User: The target is small ribosomal subunit protein bS20.

Target sequence: MANSASSRKRARQAVKRNKHNSQIRAKVRTFIKKVTYALEAGNKEQAQNCFTIMQKMLDQAVNKGLIHKNQAARKKSRLNSQIKAL

Starting nanobody, numbered sequentially: EVQLVESGGGLVKPGGSLRLSCAASGFTFSDYVMAWFRQAPGKEREFVSAIDGLSTPYYARSVKGRFTISRDNAKNSLYLQMNSLRAEDTAVYYCAAADKDTEHVTDRKMDYWGQGTLVTVSS

Expert: All structures and binding effects here are computed estimates that experiments would have to confirm.

User: Is binding worse or better with phenylalanine in place of the binder's Thr56?

Expert: Far worse, by prediction. Thr56, in CDR2, hydrogen-bonds to target Lys34. Phenylalanine has no hydroxyl to make that bond and is much bulkier, either of which could matter, but the mutant cannot be placed reliably on the target.

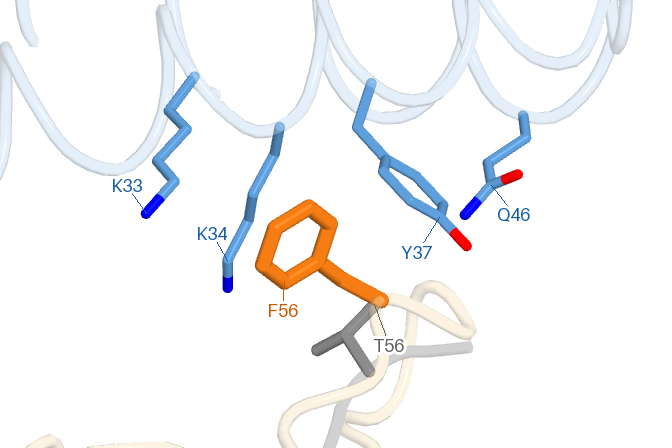
Phenylalanine (orange) in place of Thr56 (gray), with target Lys33, Lys34, Tyr37 and Gln46 in blue. Only one of the repeated predictions is pictured each time, with dashes for its possible hydrogen bonds; the text counts only contacts that most of the models share.

User: Say whether histidine in place of Tyr59 raises binding.

Expert: It does, by a large predicted margin, and this becomes the working design. The CDR2 tyrosine only grazes target Ala41 and Asn43, and histidine grazes just Ala41. Such faint contacts don't explain the gain.

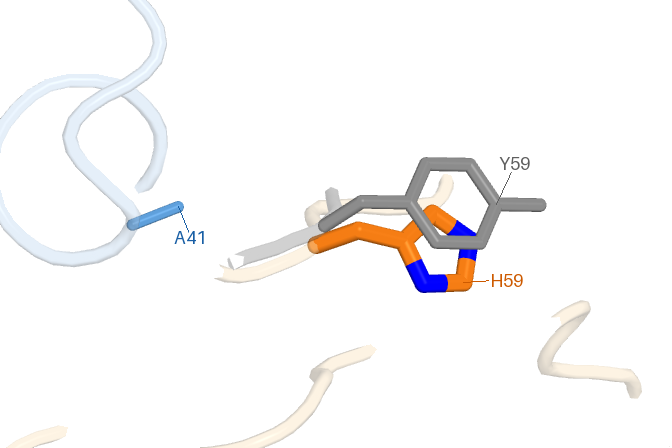
Histidine in place of Tyr59, with target Ala41.

User: What happens to binding if we go with asparagine in place of Tyr58?

Expert: Predicted binding gets far weaker. Tyr58 in CDR2 lies against target Lys34, Tyr37, Ala38 and Gln46. Small, polar asparagine probably cannot cover that surface, and no dependable binding arrangement emerges.

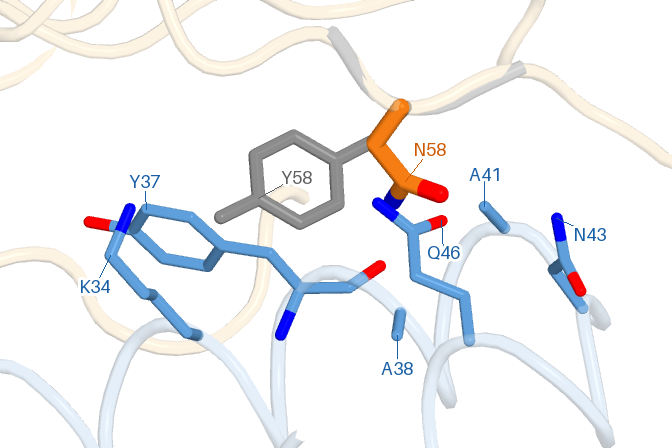
Asparagine in place of Tyr58, overlaid on the earlier pose, with target Lys34, Tyr37, Ala38 and Gln46.

User: Does tryptophan in place of Gly53 reduce the binder's hold?

Expert: Yes, the modelled hold is greatly reduced. Gly53 in CDR2 makes no consistent target contact. Tryptophan meets target Arg25, Val28 and Ile67, but with the binder sitting differently, so these are not simply additions to the existing interface.

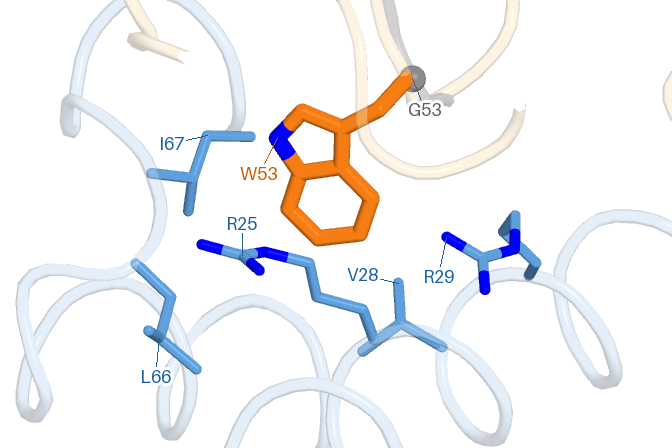
Tryptophan in place of Gly53, with the old binder overlaid on the new pose near target Arg25, Val28 and Ile67.

User: What is the expected affinity change with phenylalanine in place of Val33 and glutamine in place of Asp52?

Expert: A large decrease. Val33 in CDR1 brushes target Tyr37, while Asp52 in CDR2 rests against that ring and forms a salt bridge with target Lys34. The mutant's placement is uncertain. Lost charge or added bulk could be responsible.

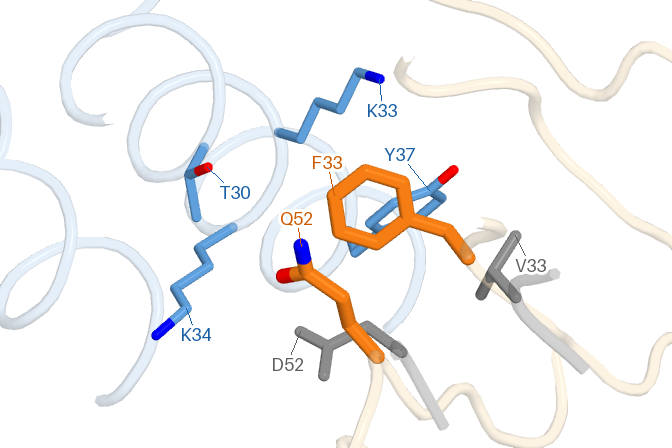
Phenylalanine in place of Val33 and glutamine in place of Asp52, with target Lys34 and Tyr37.

User: Is binding worse or better with phenylalanine in place of Tyr58 and alanine in place of Val105?

Expert: Far worse in the prediction, with no trustworthy pose. Val105 in CDR3 sits against target Tyr37 and Glu40, with a backbone hydrogen bond to the latter. Alanine offers less nonpolar surface, while phenylalanine removes the hydroxyl from the ring beside target Ala38 and Gln46. Their effects can't be separated.

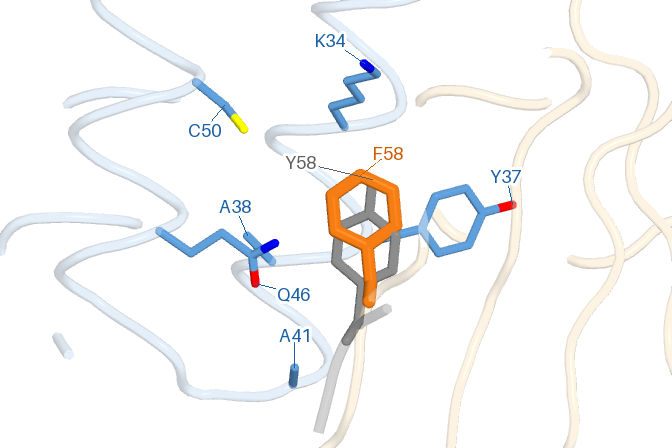
Phenylalanine in place of Tyr58, with target Lys34, Tyr37, Ala38 and Gln46.

User: Say whether isoleucine in place of Thr56, with lysine in place of His104, raises binding.

Expert: It doesn't; it sharply lowers predicted binding and leaves the pose unresolved. Isoleucine cannot reproduce threonine's side-chain hydrogen bonding to target Lys34. His104 in CDR3 contacts target Thr36 and Glu40 and hydrogen-bonds to the latter. Lysine's charge suits glutamate, but its flexible chain may not fit as the ring does.

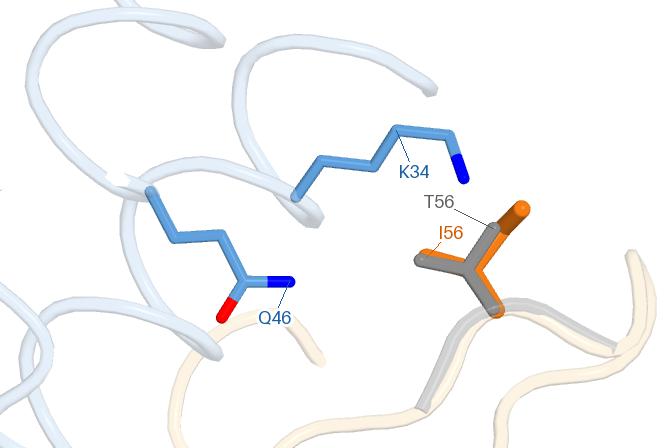
Isoleucine in place of Thr56, overlaid on the earlier pose, with target Lys34 and Gln46.

User: What happens with aspartate in place of Glu103?

Expert: Computed binding gets weaker. This CDR3 glutamate skims target Lys33, Thr36, Tyr37 and Glu40, and the shorter aspartate misses Glu40. Packing is also lost between binder Asp52 and target Tyr37, and between binder His104 and target Thr36, so the cost may be indirect.

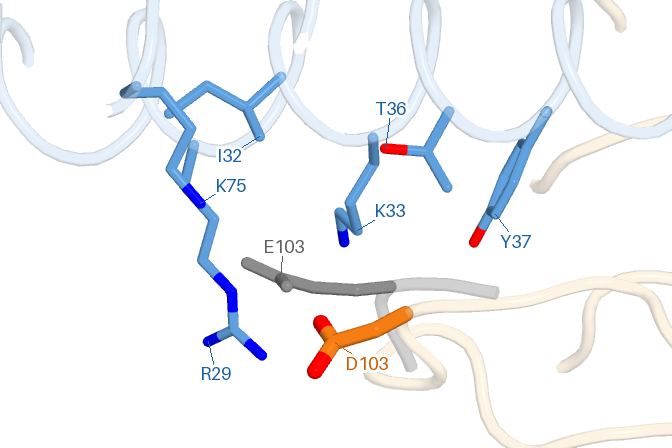
Aspartate in place of Glu103, with target Lys33, Thr36 and Tyr37.

User: Do tryptophan in place of Asp52 and glutamine in place of Glu103 reduce the hold?

Expert: Yes, the predicted hold is much reduced, and no reliable pose remains. Glu103 touches the target only lightly, whereas Asp52 pairs with target Lys34. Trading that salt bridge for a bulky neutral ring is a plausible cause, though neither mutation is isolated.

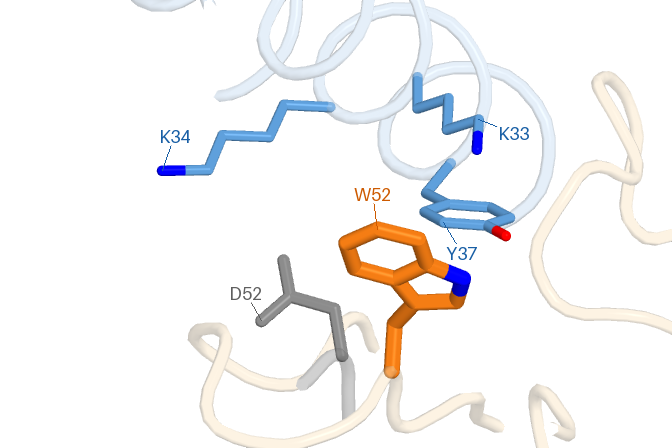
Tryptophan in place of Asp52, with target Lys33, Lys34 and Tyr37.

User: What is the expected affinity change with isoleucine in place of Val105?

Expert: An increase, so it joins His59 in the working design. Isoleucine keeps the packing against target Tyr37 and the backbone hydrogen bond to Glu40, though it stops packing against that glutamate. Binder Asp101 gains a salt bridge to target Lys33, and binder Thr102 settles against Tyr37, while binder Asp52 and His104 lose packing against Tyr37 and Thr36, respectively. The slightly larger side chain may seat CDR3 better.

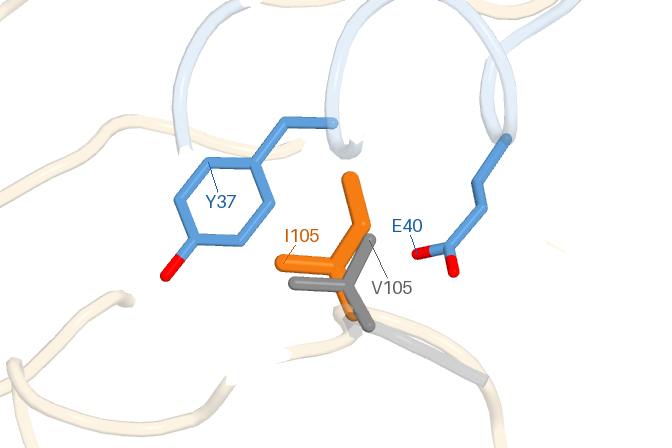
Isoleucine in place of Val105, with target Tyr37 and Glu40.

User: Is binding worse or better with tyrosine in place of His59 and asparagine in place of Asp101?

Expert: Worse, as modelled. Neutral asparagine turns the salt bridge with target Lys33 into a glancing contact, while either residue at 59 just brushes target Ala41. The lost charge may contribute, but so may tyrosine, which fares worse than histidine in the earlier comparison.

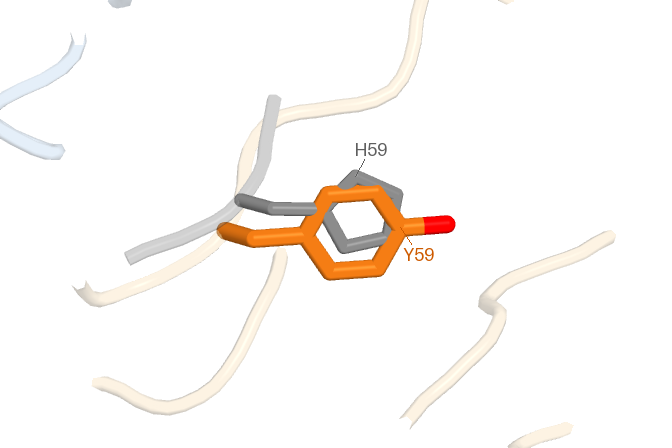
Tyrosine in place of His59, with no target residue near enough to draw.

User: Say whether tryptophan in place of Gly53, with alanine in place of Lys109, raises binding.

Expert: It does in the prediction, and both enter the working design. Where glycine has no stable contact, tryptophan lays its broad ring against target Thr30 and Tyr37, although binder Asp101 loses its salt bridge to target Lys33. Neither residue at CDR3 position 109 consistently touches the target. Since Trp53 fares badly in the earlier background, its effect appears to depend on Ala109, Ile105 or both.

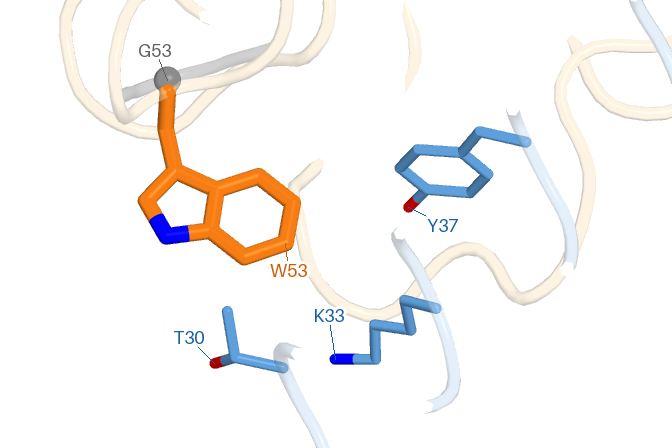
Tryptophan in place of Gly53, with target Thr30, Lys33 and Tyr37.

User: What happens if we go with aspartate in place of Leu54 and methionine in place of Glu103?

Expert: Nothing really; predicted binding is roughly unchanged, so the working design stays. Both original residues make only light contacts. Asp54 in CDR2 gains a salt bridge to target Lys34, Met103 lies against target Ile32 and Lys33, and binder Trp53 trades target Thr30 for Lys33. The new contacts bring no net benefit.

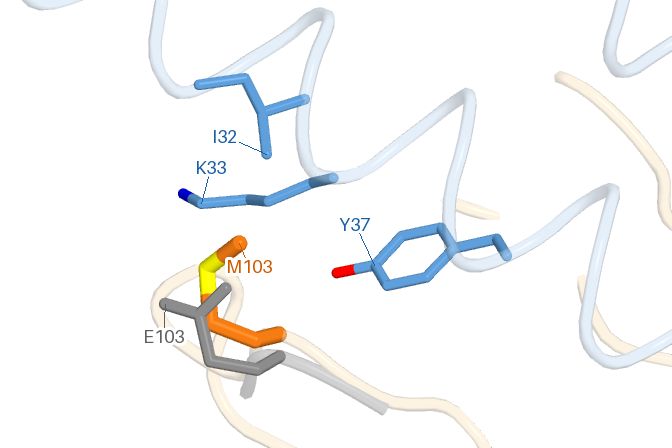
Methionine in place of Glu103, with target Ile32, Lys33 and Tyr37.

User: Does threonine in place of Tyr58 reduce the hold?

Expert: Yes, the computed hold falls steeply. Tyrosine's packing against target Tyr37, Ala38 and Gln46 disappears, and the binder relocates, with threonine merely grazing target Arg74 and Arg78. This suggests the large ring helps anchor the pose.

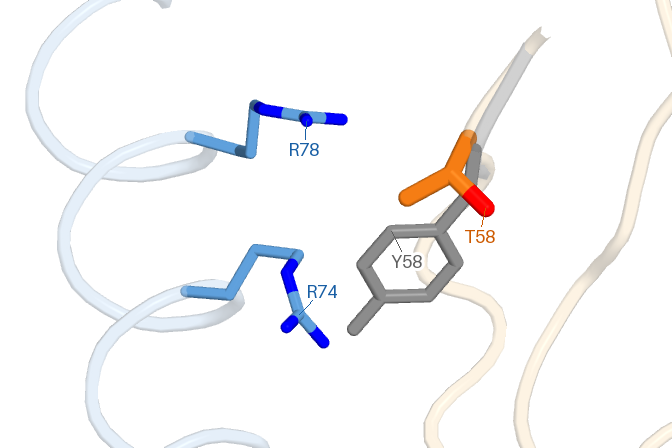
Threonine in place of Tyr58, with the old binder overlaid on the new pose near target Arg74 and Arg78.

User: What is the expected affinity change with glutamine in place of Tyr58?

Expert: A large decrease. The binder again sits differently, with glutamine against target Arg74. A longer polar side chain apparently cannot replace tyrosine's flat surface at target Tyr37, Ala38 and Gln46 either.

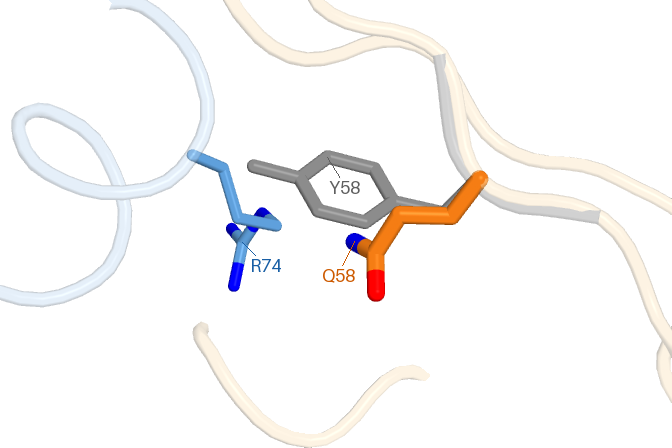
Glutamine in place of Tyr58, with the old binder overlaid on the new pose near target Arg74.

User: Is binding worse or better with tyrosine in place of Thr56 and glycine in place of Pro57?

Expert: Worse, by prediction. Tyrosine gives up the hydrogen bond to target Lys34 for packing against target Gln46 and Cys50. Glycine keeps proline's backbone hydrogen bond to Gln46 but may loosen CDR2. Either mutation could carry the cost.

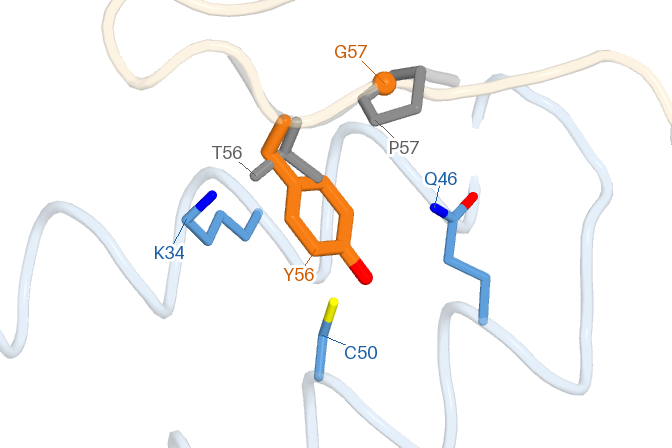
Tyrosine in place of Thr56 and glycine in place of Pro57, with target Lys34, Gln46 and Cys50.

User: Say whether valine in place of Thr56 raises binding.

Expert: It doesn't; it greatly lowers predicted binding. Valine has nearly threonine's shape, with a methyl replacing the hydroxyl, and only skims target Lys34 and Gln46. That points to the hydrogen bond with Lys34 as threonine's main contribution.

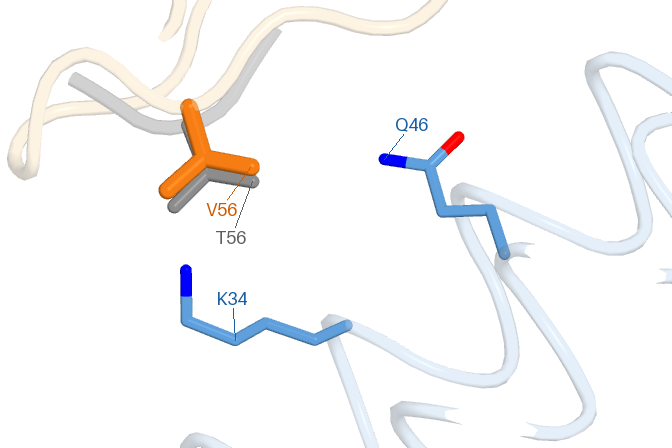
Valine in place of Thr56, with target Lys34 and Gln46.

User: What happens with glycine in place of Glu103?

Expert: Modelled binding is roughly unchanged, and the mutation isn't kept. Both residues lightly touch target Lys33, Thr36 and Tyr37. Target Lys33 gains packing from binder Trp53 and a salt bridge with Asp101, while target Tyr37 gains packing from binder Asp52 but loses its backbone hydrogen bond with Thr102. These shifts may cancel out.

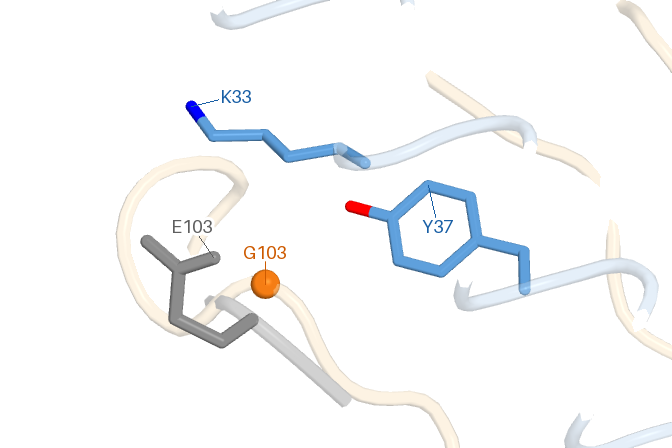
Glycine in place of Glu103, with target Lys33 and Tyr37.

User: Do proline in place of Asp101 and arginine in place of Ile105 reduce the hold?

Expert: Yes, the predicted hold is far weaker, and the pose changes. Aspartate brushes target Lys33, whereas proline meets target Leu66. Arginine loses isoleucine's contacts with target Tyr37 and Glu40 and finds no lasting partner. Proline may distort CDR3, or a long charged side chain may not suit position 105.

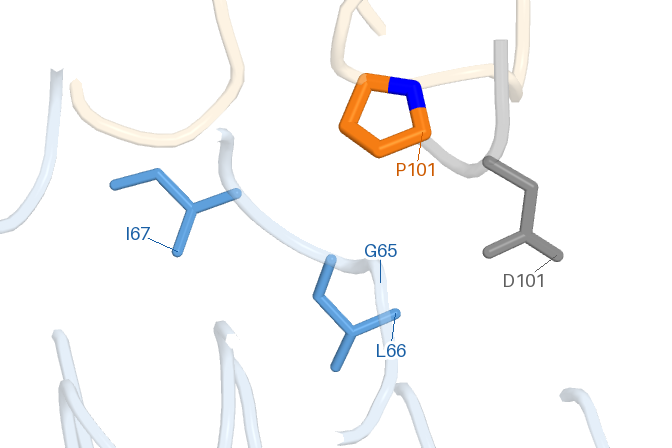
Proline in place of Asp101, with the old binder overlaid on the new pose near target Gly65, Leu66 and Ile67.

User: Which design is best overall?

Expert: The one with histidine in place of Tyr59, isoleucine in place of Val105, tryptophan in place of Gly53 and alanine in place of Lys109. It is predicted to bind far better than the start, with a confidently modelled interface.

Final sequence: EVQLVESGGGLVKPGGSLRLSCAASGFTFSDYVMAWFRQAPGKEREFVSAIDWLSTPYHARSVKGRFTISRDNAKNSLYLQMNSLRAEDTAVYYCAAADKDTEHITDRAMDYWGQGTLVTVSS

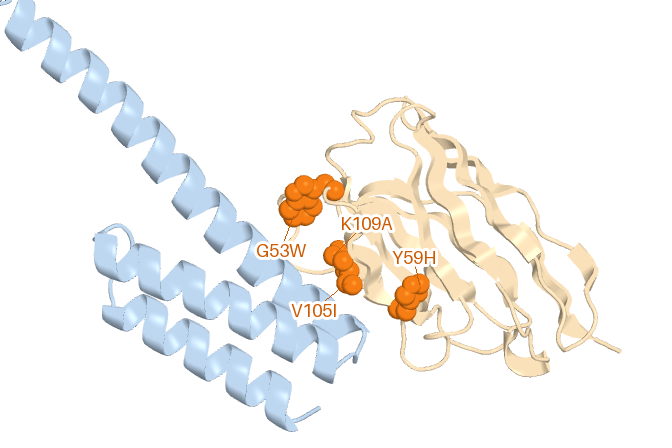
The final complex, with the target pale blue, the binder pale orange and side chains that differ from the start as orange spheres.

User: What does this target want from a binder?

Expert: The predictions favor aromatic and aliphatic packing around target Tyr37, flanked by polar partners for Lys34 and Glu40 on the same helical surface. In the binder, that means tyrosine at 58 and isoleucine at 105 against Tyr37, with an acid at 52 and threonine's hydroxyl at 56 facing Lys34. Binder His104 hydrogen-bonds to Glu40, though the evidence for it and Asp52 comes only from paired mutations. Histidine is favored at 59 for reasons the contacts don't reveal, and tryptophan at 53 in the company of Ile105 and Ala109.

The predictions disfavor smaller polar residues at 58, nonpolar replacements at 56, and the combinations that remove the charge at 52 or put alanine or arginine at 105. Position 103 is more tolerant, although aspartate is best avoided there.